Scientist: The site on TusC, a sulfurtransferase complex subunit from Idiomarinaceae, mixes greasy methionines and leucines with charged and polar groups. How does a nanobody cover the former while satisfying the latter?

The target: MLMFHFTKPANHASARQGLDMLLMAVSLDQPCCALYSGEALEQLLKPLSSFDPLKKIGMLDAVFDFADIYVDSASFTAMNVSVDNFRVPVKVIDSAEIDRLNSQAKHKLLF

The starting nanobody: QVQLQESGGGLVQAGGSLRLSCAASGNISSDDVMGWYRQAPGKEREFVAAILGEDRTIYADSVKGRFTISRDNAKNTVYLQMNSLKPEDTAVYYCASVEGAYWGQGTQVTVSS

Computed backbone of the complex, before any changes:
């Protein structure tokens, strides 16, 4: 399993670059998961305007039925939003579950 | 650290062919997903093709039937055979390695009418 760990805000180049790589892996059914923490939770929010450089996040759910999209619970609580504010379904996970995912990851890719 | 070096770009007339190469340095497993994106001036970077292993491939609709991605694991090299080239294929072509978390520097392909 590959872990795609997103940590940068939505306007950072790593957000789009990591998303494009995630989409390649998912489109070929490579075992992987995505973890969003810290400022990267911005990437998952529904856009407030027509300018949406990360709109392809929606393809993970709508095109590929990719369900392994995780959000760090500490970061989620700090952001003080509802999961309904997110553009795709996510699983909010705590540090123990993050540790389990890290132990299963063959490679951890940081974005 | 994995690095990627693209080569094989250039100027070609419409209907012509080019073969791009992407050589990886460092340790990349045979199970890595590698692929190509392209970016034309003033446009967003778009997906072209990707390969997992030696024979599991996916293509953008705009290139299906004209482009073929292949991989030589012994050489850590991915190829993009581009046939029946059109002016709309003019772009900088970027190679990517998922396991390496790395984008190449790009190679220019120019298709004249």
């Amino acid at each position: 399993m590959l872990m795609f760990h997103f940590t940068k805000p939505a306007n950072h180049a790593s957000a789009r670059q990591g998303l494009d790589m995630l989409l390649m892996a998912v489109s070929l059914d490579q075992p992987c998961c995505a973890l969003y923490s810290g400022e990267a939770l911005e990437q998952l929010l529904k856009p407030l305007s027509s300018f949406d450089p990360l709109k392809k996040i929606g393809m993970l759910d709508a095109v590929f039925d990719f369900a392994d999209i995780y959000v760090d619970s500490a970061s989620f609580t700090a952001m003080n939003v509802s999961v309904d504010n997110f553009r795709v379904p996510v699983k909010v996970i705590d540090s123990a579950e993050i540790d389990r995912l890290n132990s299963q990851a063959k490679h951890k890719l940081l974005f | 650290q994995v690095q990627l070096q693209e080569s094989g770009g250039g100027l070609v007339q419409a209907g012509g062919s080019l073969r791009l190469s992407c050589a990886a340095s460092g340790n990349i497993s045979s199970d890595d997903v590698m692929g190509w994106y392209r970016q034309a001036p003033g446009k967003e970077r778009e997906f072209v093709a990707a390969i997992l292993g030696e024979d599991r491939t996916i293509y953008a609709d705009s290139v299906k039937g004209r482009f073929t991605i292949s991989r030589d694991n012994a050489k850590n090299t991915v190829y993009l055979q581009m046939n029946s080239l059109k002016p709309e294929d003019t772009a900088v072509y970027y190679c990517a390695s998922v396991e390496g978390a790395y984008w190449g520097q790009g190679t220019q392909v120019t298709v004249s009418s």

Colleague: Every structure and binding change here is computed rather than measured. Numbering is sequential along each chain, without an antibody scheme.

Scientist: Binder V33 in CDR1 rests against target M24, L28 and Q30, and A101 in CDR3 against target F111. Any binding penalty from V33→I with A101→P?

Colleague: Yes, a large predicted penalty. I33 adds target A25 and P101 adds M21, but binder D31 loses its backbone hydrogen bond to Q30. Either mutation could be responsible.

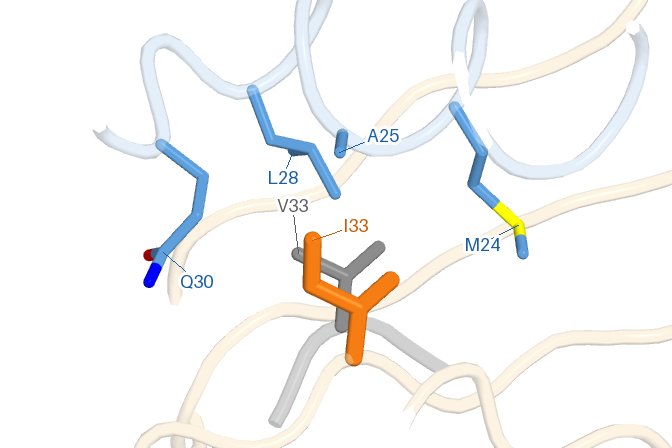
V33→I beside target M24, A25, L28 and Q30, with the old side chain gray, the new orange and the target blue. Each close-up shows one of several predicted models, with close polar atoms joined by dashes; some don't hold up in repeat predictions, and the text doesn't count them.

Scientist: Binder E99 in CDR3 hydrogen-bonds to target H107. Does the E99→D variant lose affinity?

Colleague: Yes, predicted affinity falls sharply, and no reliable binding arrangement emerges. Aspartate keeps the charge but may be too short to reach H107.

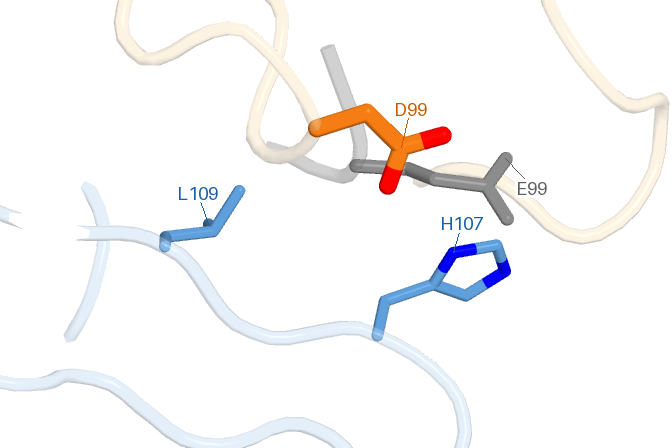
E99→D beside target H107 and L109.

Scientist: Binder I51 in CDR2 grazes target L28, while A96 in CDR3 grazes M21 and M24. Is I51→R with A96→G affinity-enhancing, affinity-reducing or neutral?

Colleague: Enhancing, as modelled, so this becomes the reference, our running best. Both positions stay marginal, but elsewhere binder R45 gains a salt bridge to target D20, W103 a hydrogen bond to Q17's backbone, and V98 contact with A25. Binder D31's hydrogen bond goes, as does Y37 and F47 packing against M24. The pair may reseat the nanobody.

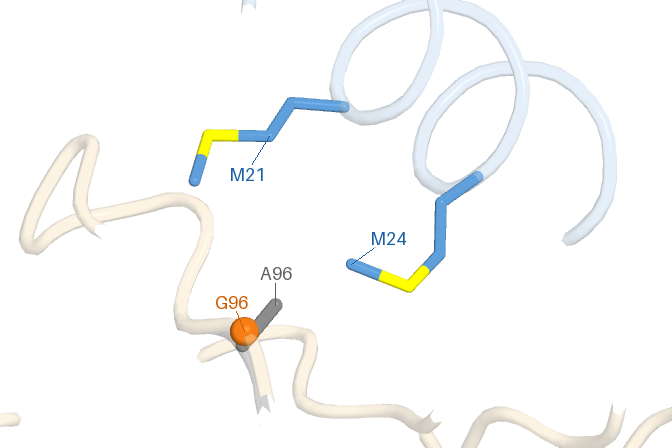
A96→G beside target M21 and M24.

Scientist: Binder A101 now touches target L109 and F111, and Y102 brushes M21. If A101→V and Y102→N were the only differences, would binding stay the same?

Colleague: No, it is expected to drop steeply. The complex is too uncertain for contacts to explain why.

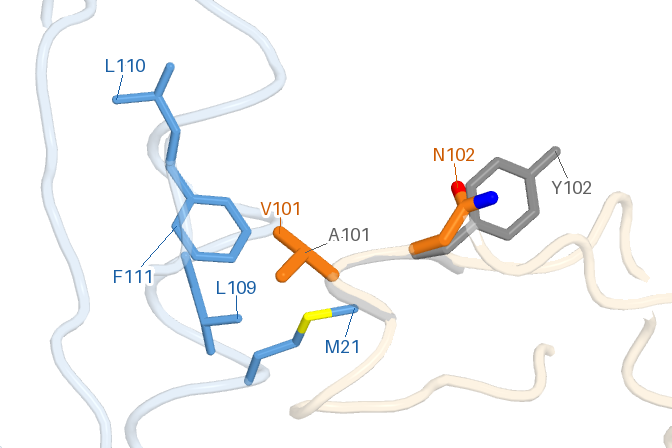
A101→V and Y102→N overlaid on the earlier pose, near target M21, L109, L110 and F111.

Scientist: Binder V98 sits against target F4 and A25, and E99 against H107. Is V98→I with E99→V enhancing, neutral or detrimental?

Colleague: Strongly detrimental in the prediction, with no dependable placement. Crowding at 98 or losing the polar group at 99 could contribute.

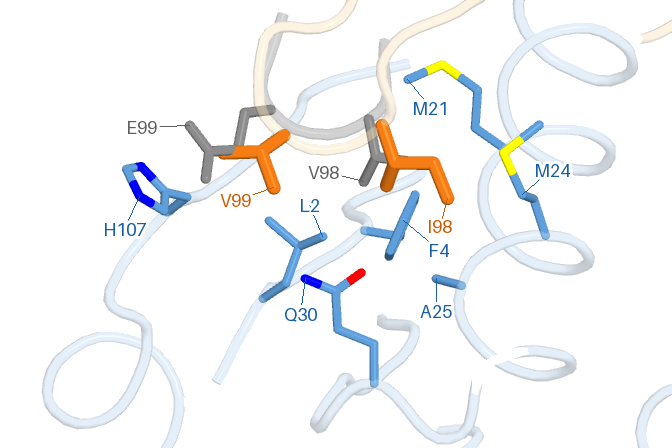
V98→I and E99→V among target residues including F4, A25 and H107.

Scientist: Binder L52 in CDR2 contacts target L28 and Q30, and Y102 still brushes M21. If built, would L52→G with Y102→N beat the reference?

Colleague: Most likely, yes. Predicted binding improves, and both mutations carry forward. G52 only skims L28, and N102 skims M21, so contacts don't explain the gain.

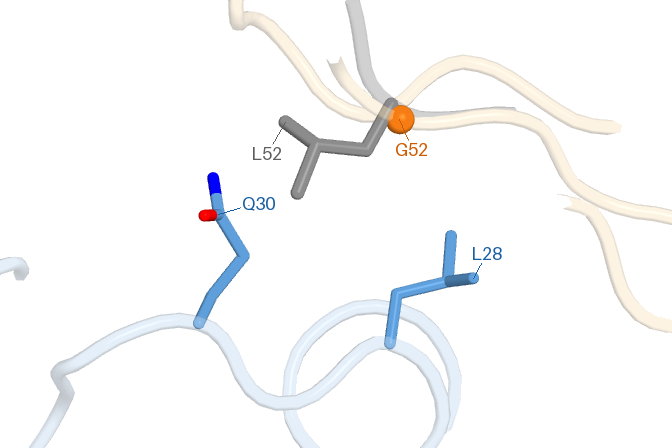
L52→G beside target L28 and Q30.

Scientist: In this reference, binder A101 touches target L109. Any penalty from A101→W?

Colleague: Yes, a heavy computed one. Yet W101 covers target L109, L110 and F111 and hydrogen-bonds to L110's backbone. Binder V33 gains A25 and R56 a salt bridge to D29, while E99 loses H107. Accommodating the bulky ring may cost more than those contacts repay.

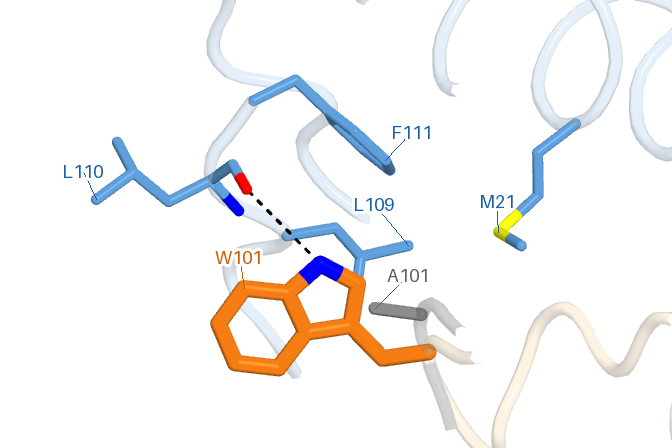
A101→W beside target M21, L109, L110 and F111.

Scientist: Binder R51 hardly reaches target L28, and S97 in CDR3 hardly reaches M21. Does R51→W with S97→I lose affinity?

Colleague: Yes, a great deal by prediction, leaving no trustworthy pose. With so little direct contact beforehand, disturbed loop shape is one possibility.

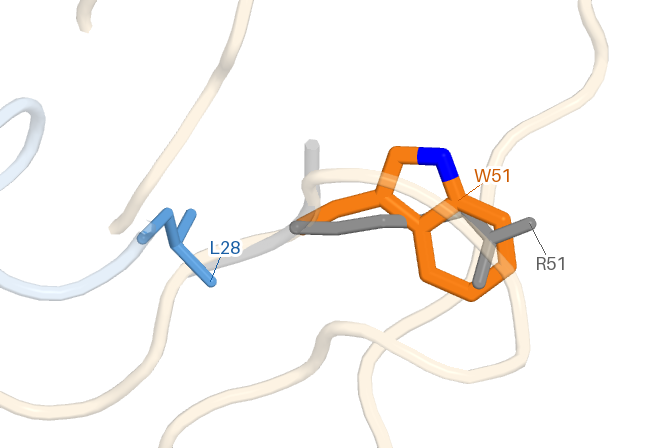
R51→W overlaid on the earlier pose, near target L28.

Scientist: Back to binder A101, against target L109. How would you categorise A101→I?

Colleague: As strongly affinity-reducing, in the model. I101 adds target F111, binder V33 gains A25, and Y37 and F47 regain M24, while V98 loses A25. As with tryptophan, extra bulk may shift the interface unfavorably.

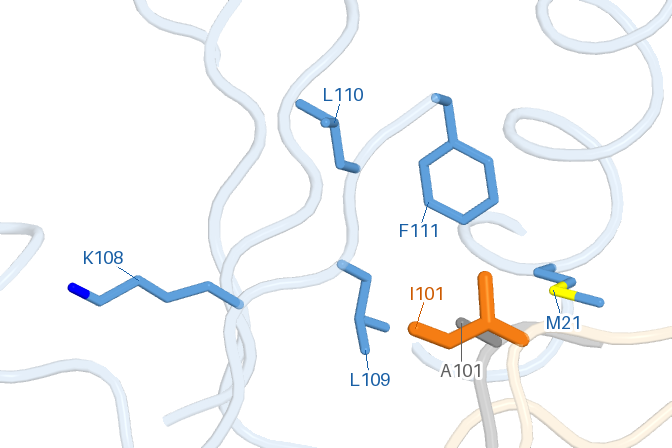
A101→I beside target M21, K108, L109, L110 and F111.

Scientist: Binder V33 meets target M24, L28 and Q30. R56 in CDR2 lies against L28 and hydrogen-bonds to its backbone. With only V33→Q and R56→A, would binding hold steady?

Colleague: No, predicted binding weakens greatly, and the geometry is unresolved. Glutamine may suit that greasy patch poorly, and alanine cannot supply arginine's side-chain hydrogen bond.

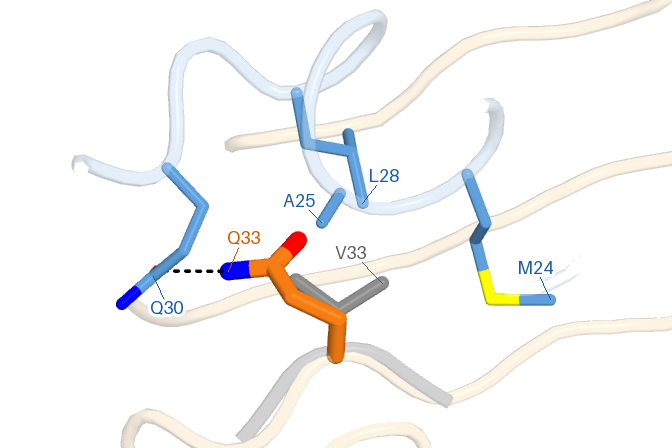
V33→Q beside target M24, A25, L28 and Q30.

Scientist: Binder G52 skims target L28, whose backbone R56 holds. How would you classify G52→S with R56→L?

Colleague: Detrimental to predicted affinity. Both new residues merely brush L28 and Q30. The vanished hydrogen bond is a plausible cause, though this trial doesn't isolate it.

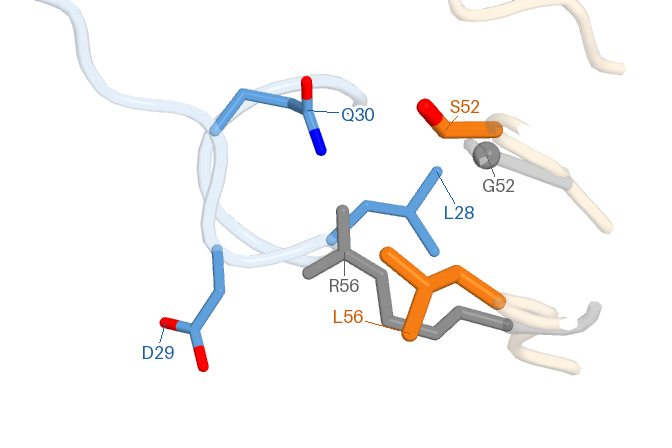
R56→L and G52→S beside target L28, D29 and Q30.

Scientist: Binder G52 and T57, both in CDR2, graze target L28. Would a variant with G52→L and T57→S outdo the reference?

Colleague: Probably not; it is predicted to fall far short, without a credible pose. Earlier designs accommodated L52, so S57 or the changed background may matter.

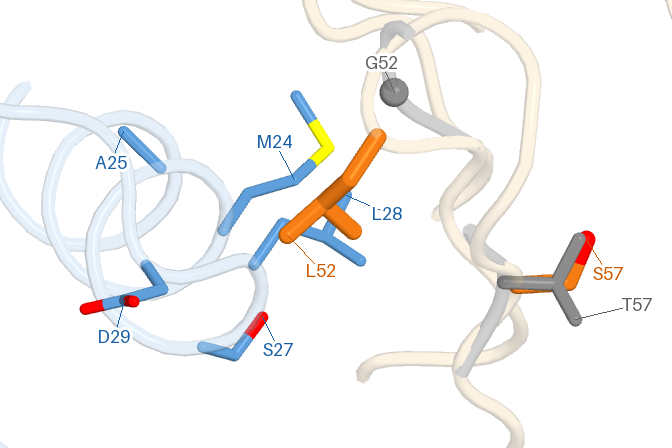
G52→L and T57→S overlaid on the earlier pose, near target M24, A25, S27, L28 and D29.

Scientist: Binder S97 has only glancing contact with target M21. Any penalty from S97→K?

Colleague: Yes, a severe predicted one, with no convincing placement. A long, charged side chain may fit poorly near the target's methionines or distort CDR3.

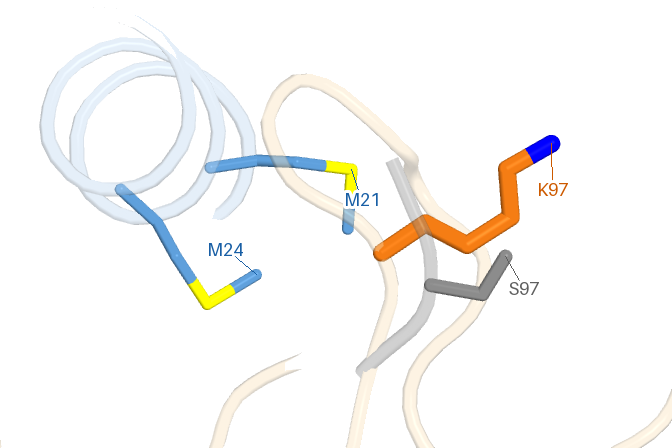
S97→K overlaid on the earlier pose, near target M21 and M24.

Scientist: Binder N102 lightly touches target M21. Does N102→S lose affinity?

Colleague: No, predicted affinity is roughly preserved, and the reference keeps N102. Serine touches M21 just as lightly, suggesting either small polar residue serves.

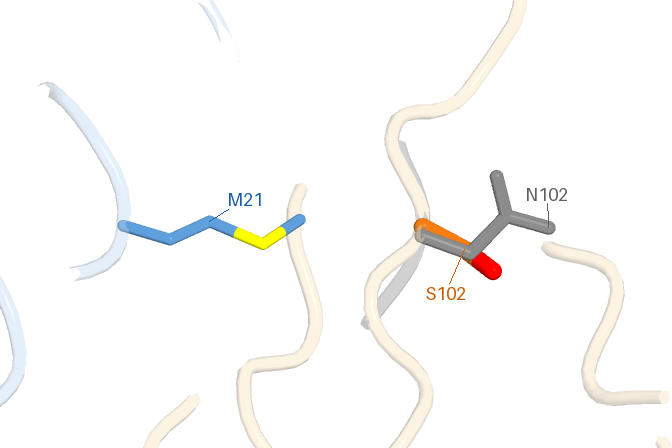
N102→S beside target M21.

Scientist: Binder R51 grazes target L28, and R56 bonds to its backbone. Does R51→V with R56→D count as enhancing, reducing or neutral?

Colleague: It reduces computed affinity. Both replacements scarcely reach L28. Aspartate cannot donate arginine's hydrogen bond, which may explain the loss, although V51 could contribute.

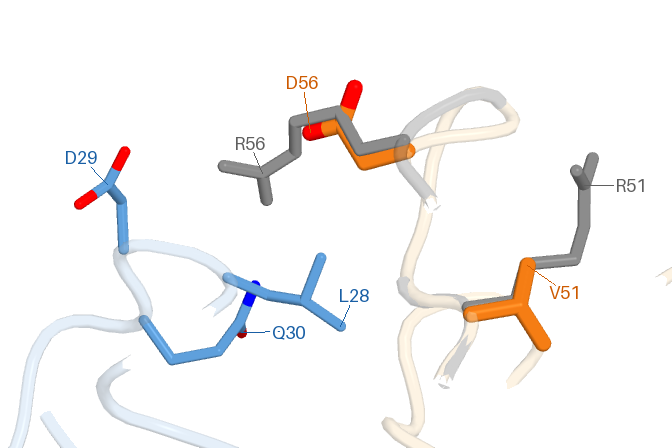
R56→D and R51→V beside target L28, D29 and Q30.

Scientist: Binder G52 just skims target L28. If G52→K were the only difference, would binding remain the same?

Colleague: No, it is predicted to increase, and the mutation is kept. K52 lies against target L28 and Q30, binder Y37 regains M24, and V33 loses Q30. Leucine reached the same pair, but lysine may suit this mixed edge better, offering a flexible hydrocarbon stem and a water-friendly tip.

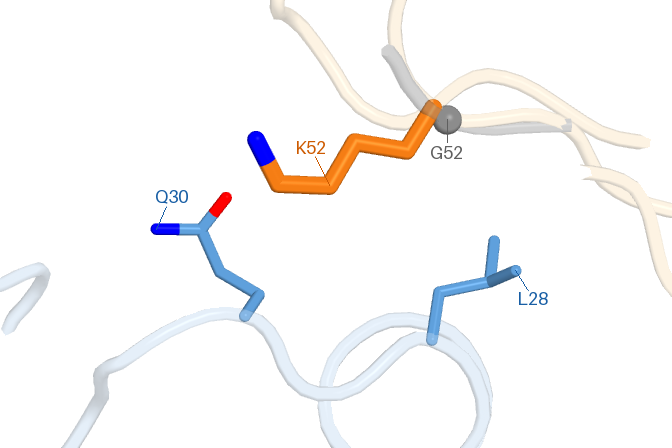
G52→K beside target L28 and Q30.

Scientist: Which design is best overall?

Colleague: The one carrying I51→R, L52→K, A96→G and Y102→N, with a confidently modelled interface and far better predicted binding than the start: QVQLQESGGGLVQAGGSLRLSCAASGNISSDDVMGWYRQAPGKEREFVAARKGEDRTIYADSVKGRFTISRDNAKNTVYLQMNSLKPEDTAVYYCGSVEGANWGQGTQVTVSS

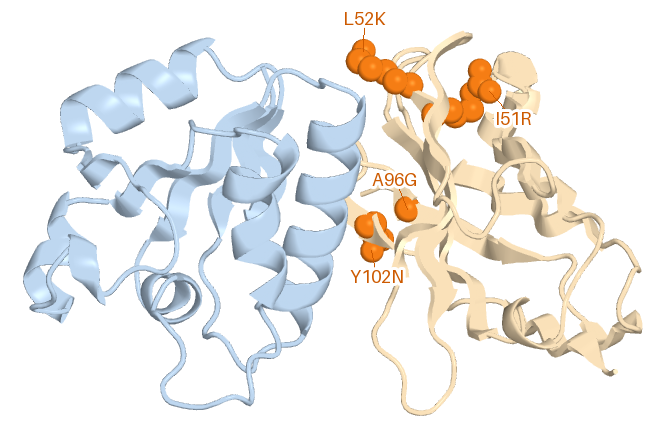
The final complex, with the target pale blue, the binder pale orange and side chains differing from the start as orange spheres.

Scientist: So what does this target want from a binder?

Colleague: The predictions favor a hydrophobic center with polar anchors around it. Binder V33, A50 and I58 cover target M24 and L28, V98 meets F4, M21 and A25, and A101 touches L109. The framework aromatics Y37 and W103 lie along the target helix, hydrogen-bonding to the backbones of D20 and Q17 respectively. Binder R45 and E44 form salt bridges with target D20 and K55. Around target L28, long basic side chains are favored: K52 for packing and R56 for the backbone hydrogen bond.

They disfavor bulk at binder 101, lysine at 97 and shortening E99, even though E99 is not a main contact in the final complex. Replacing V33 or R56 also looks risky, although that evidence comes only from paired mutations. Extra contacts alone are a poor guide: at 101, small alanine is favored over larger residues that touch more of the target.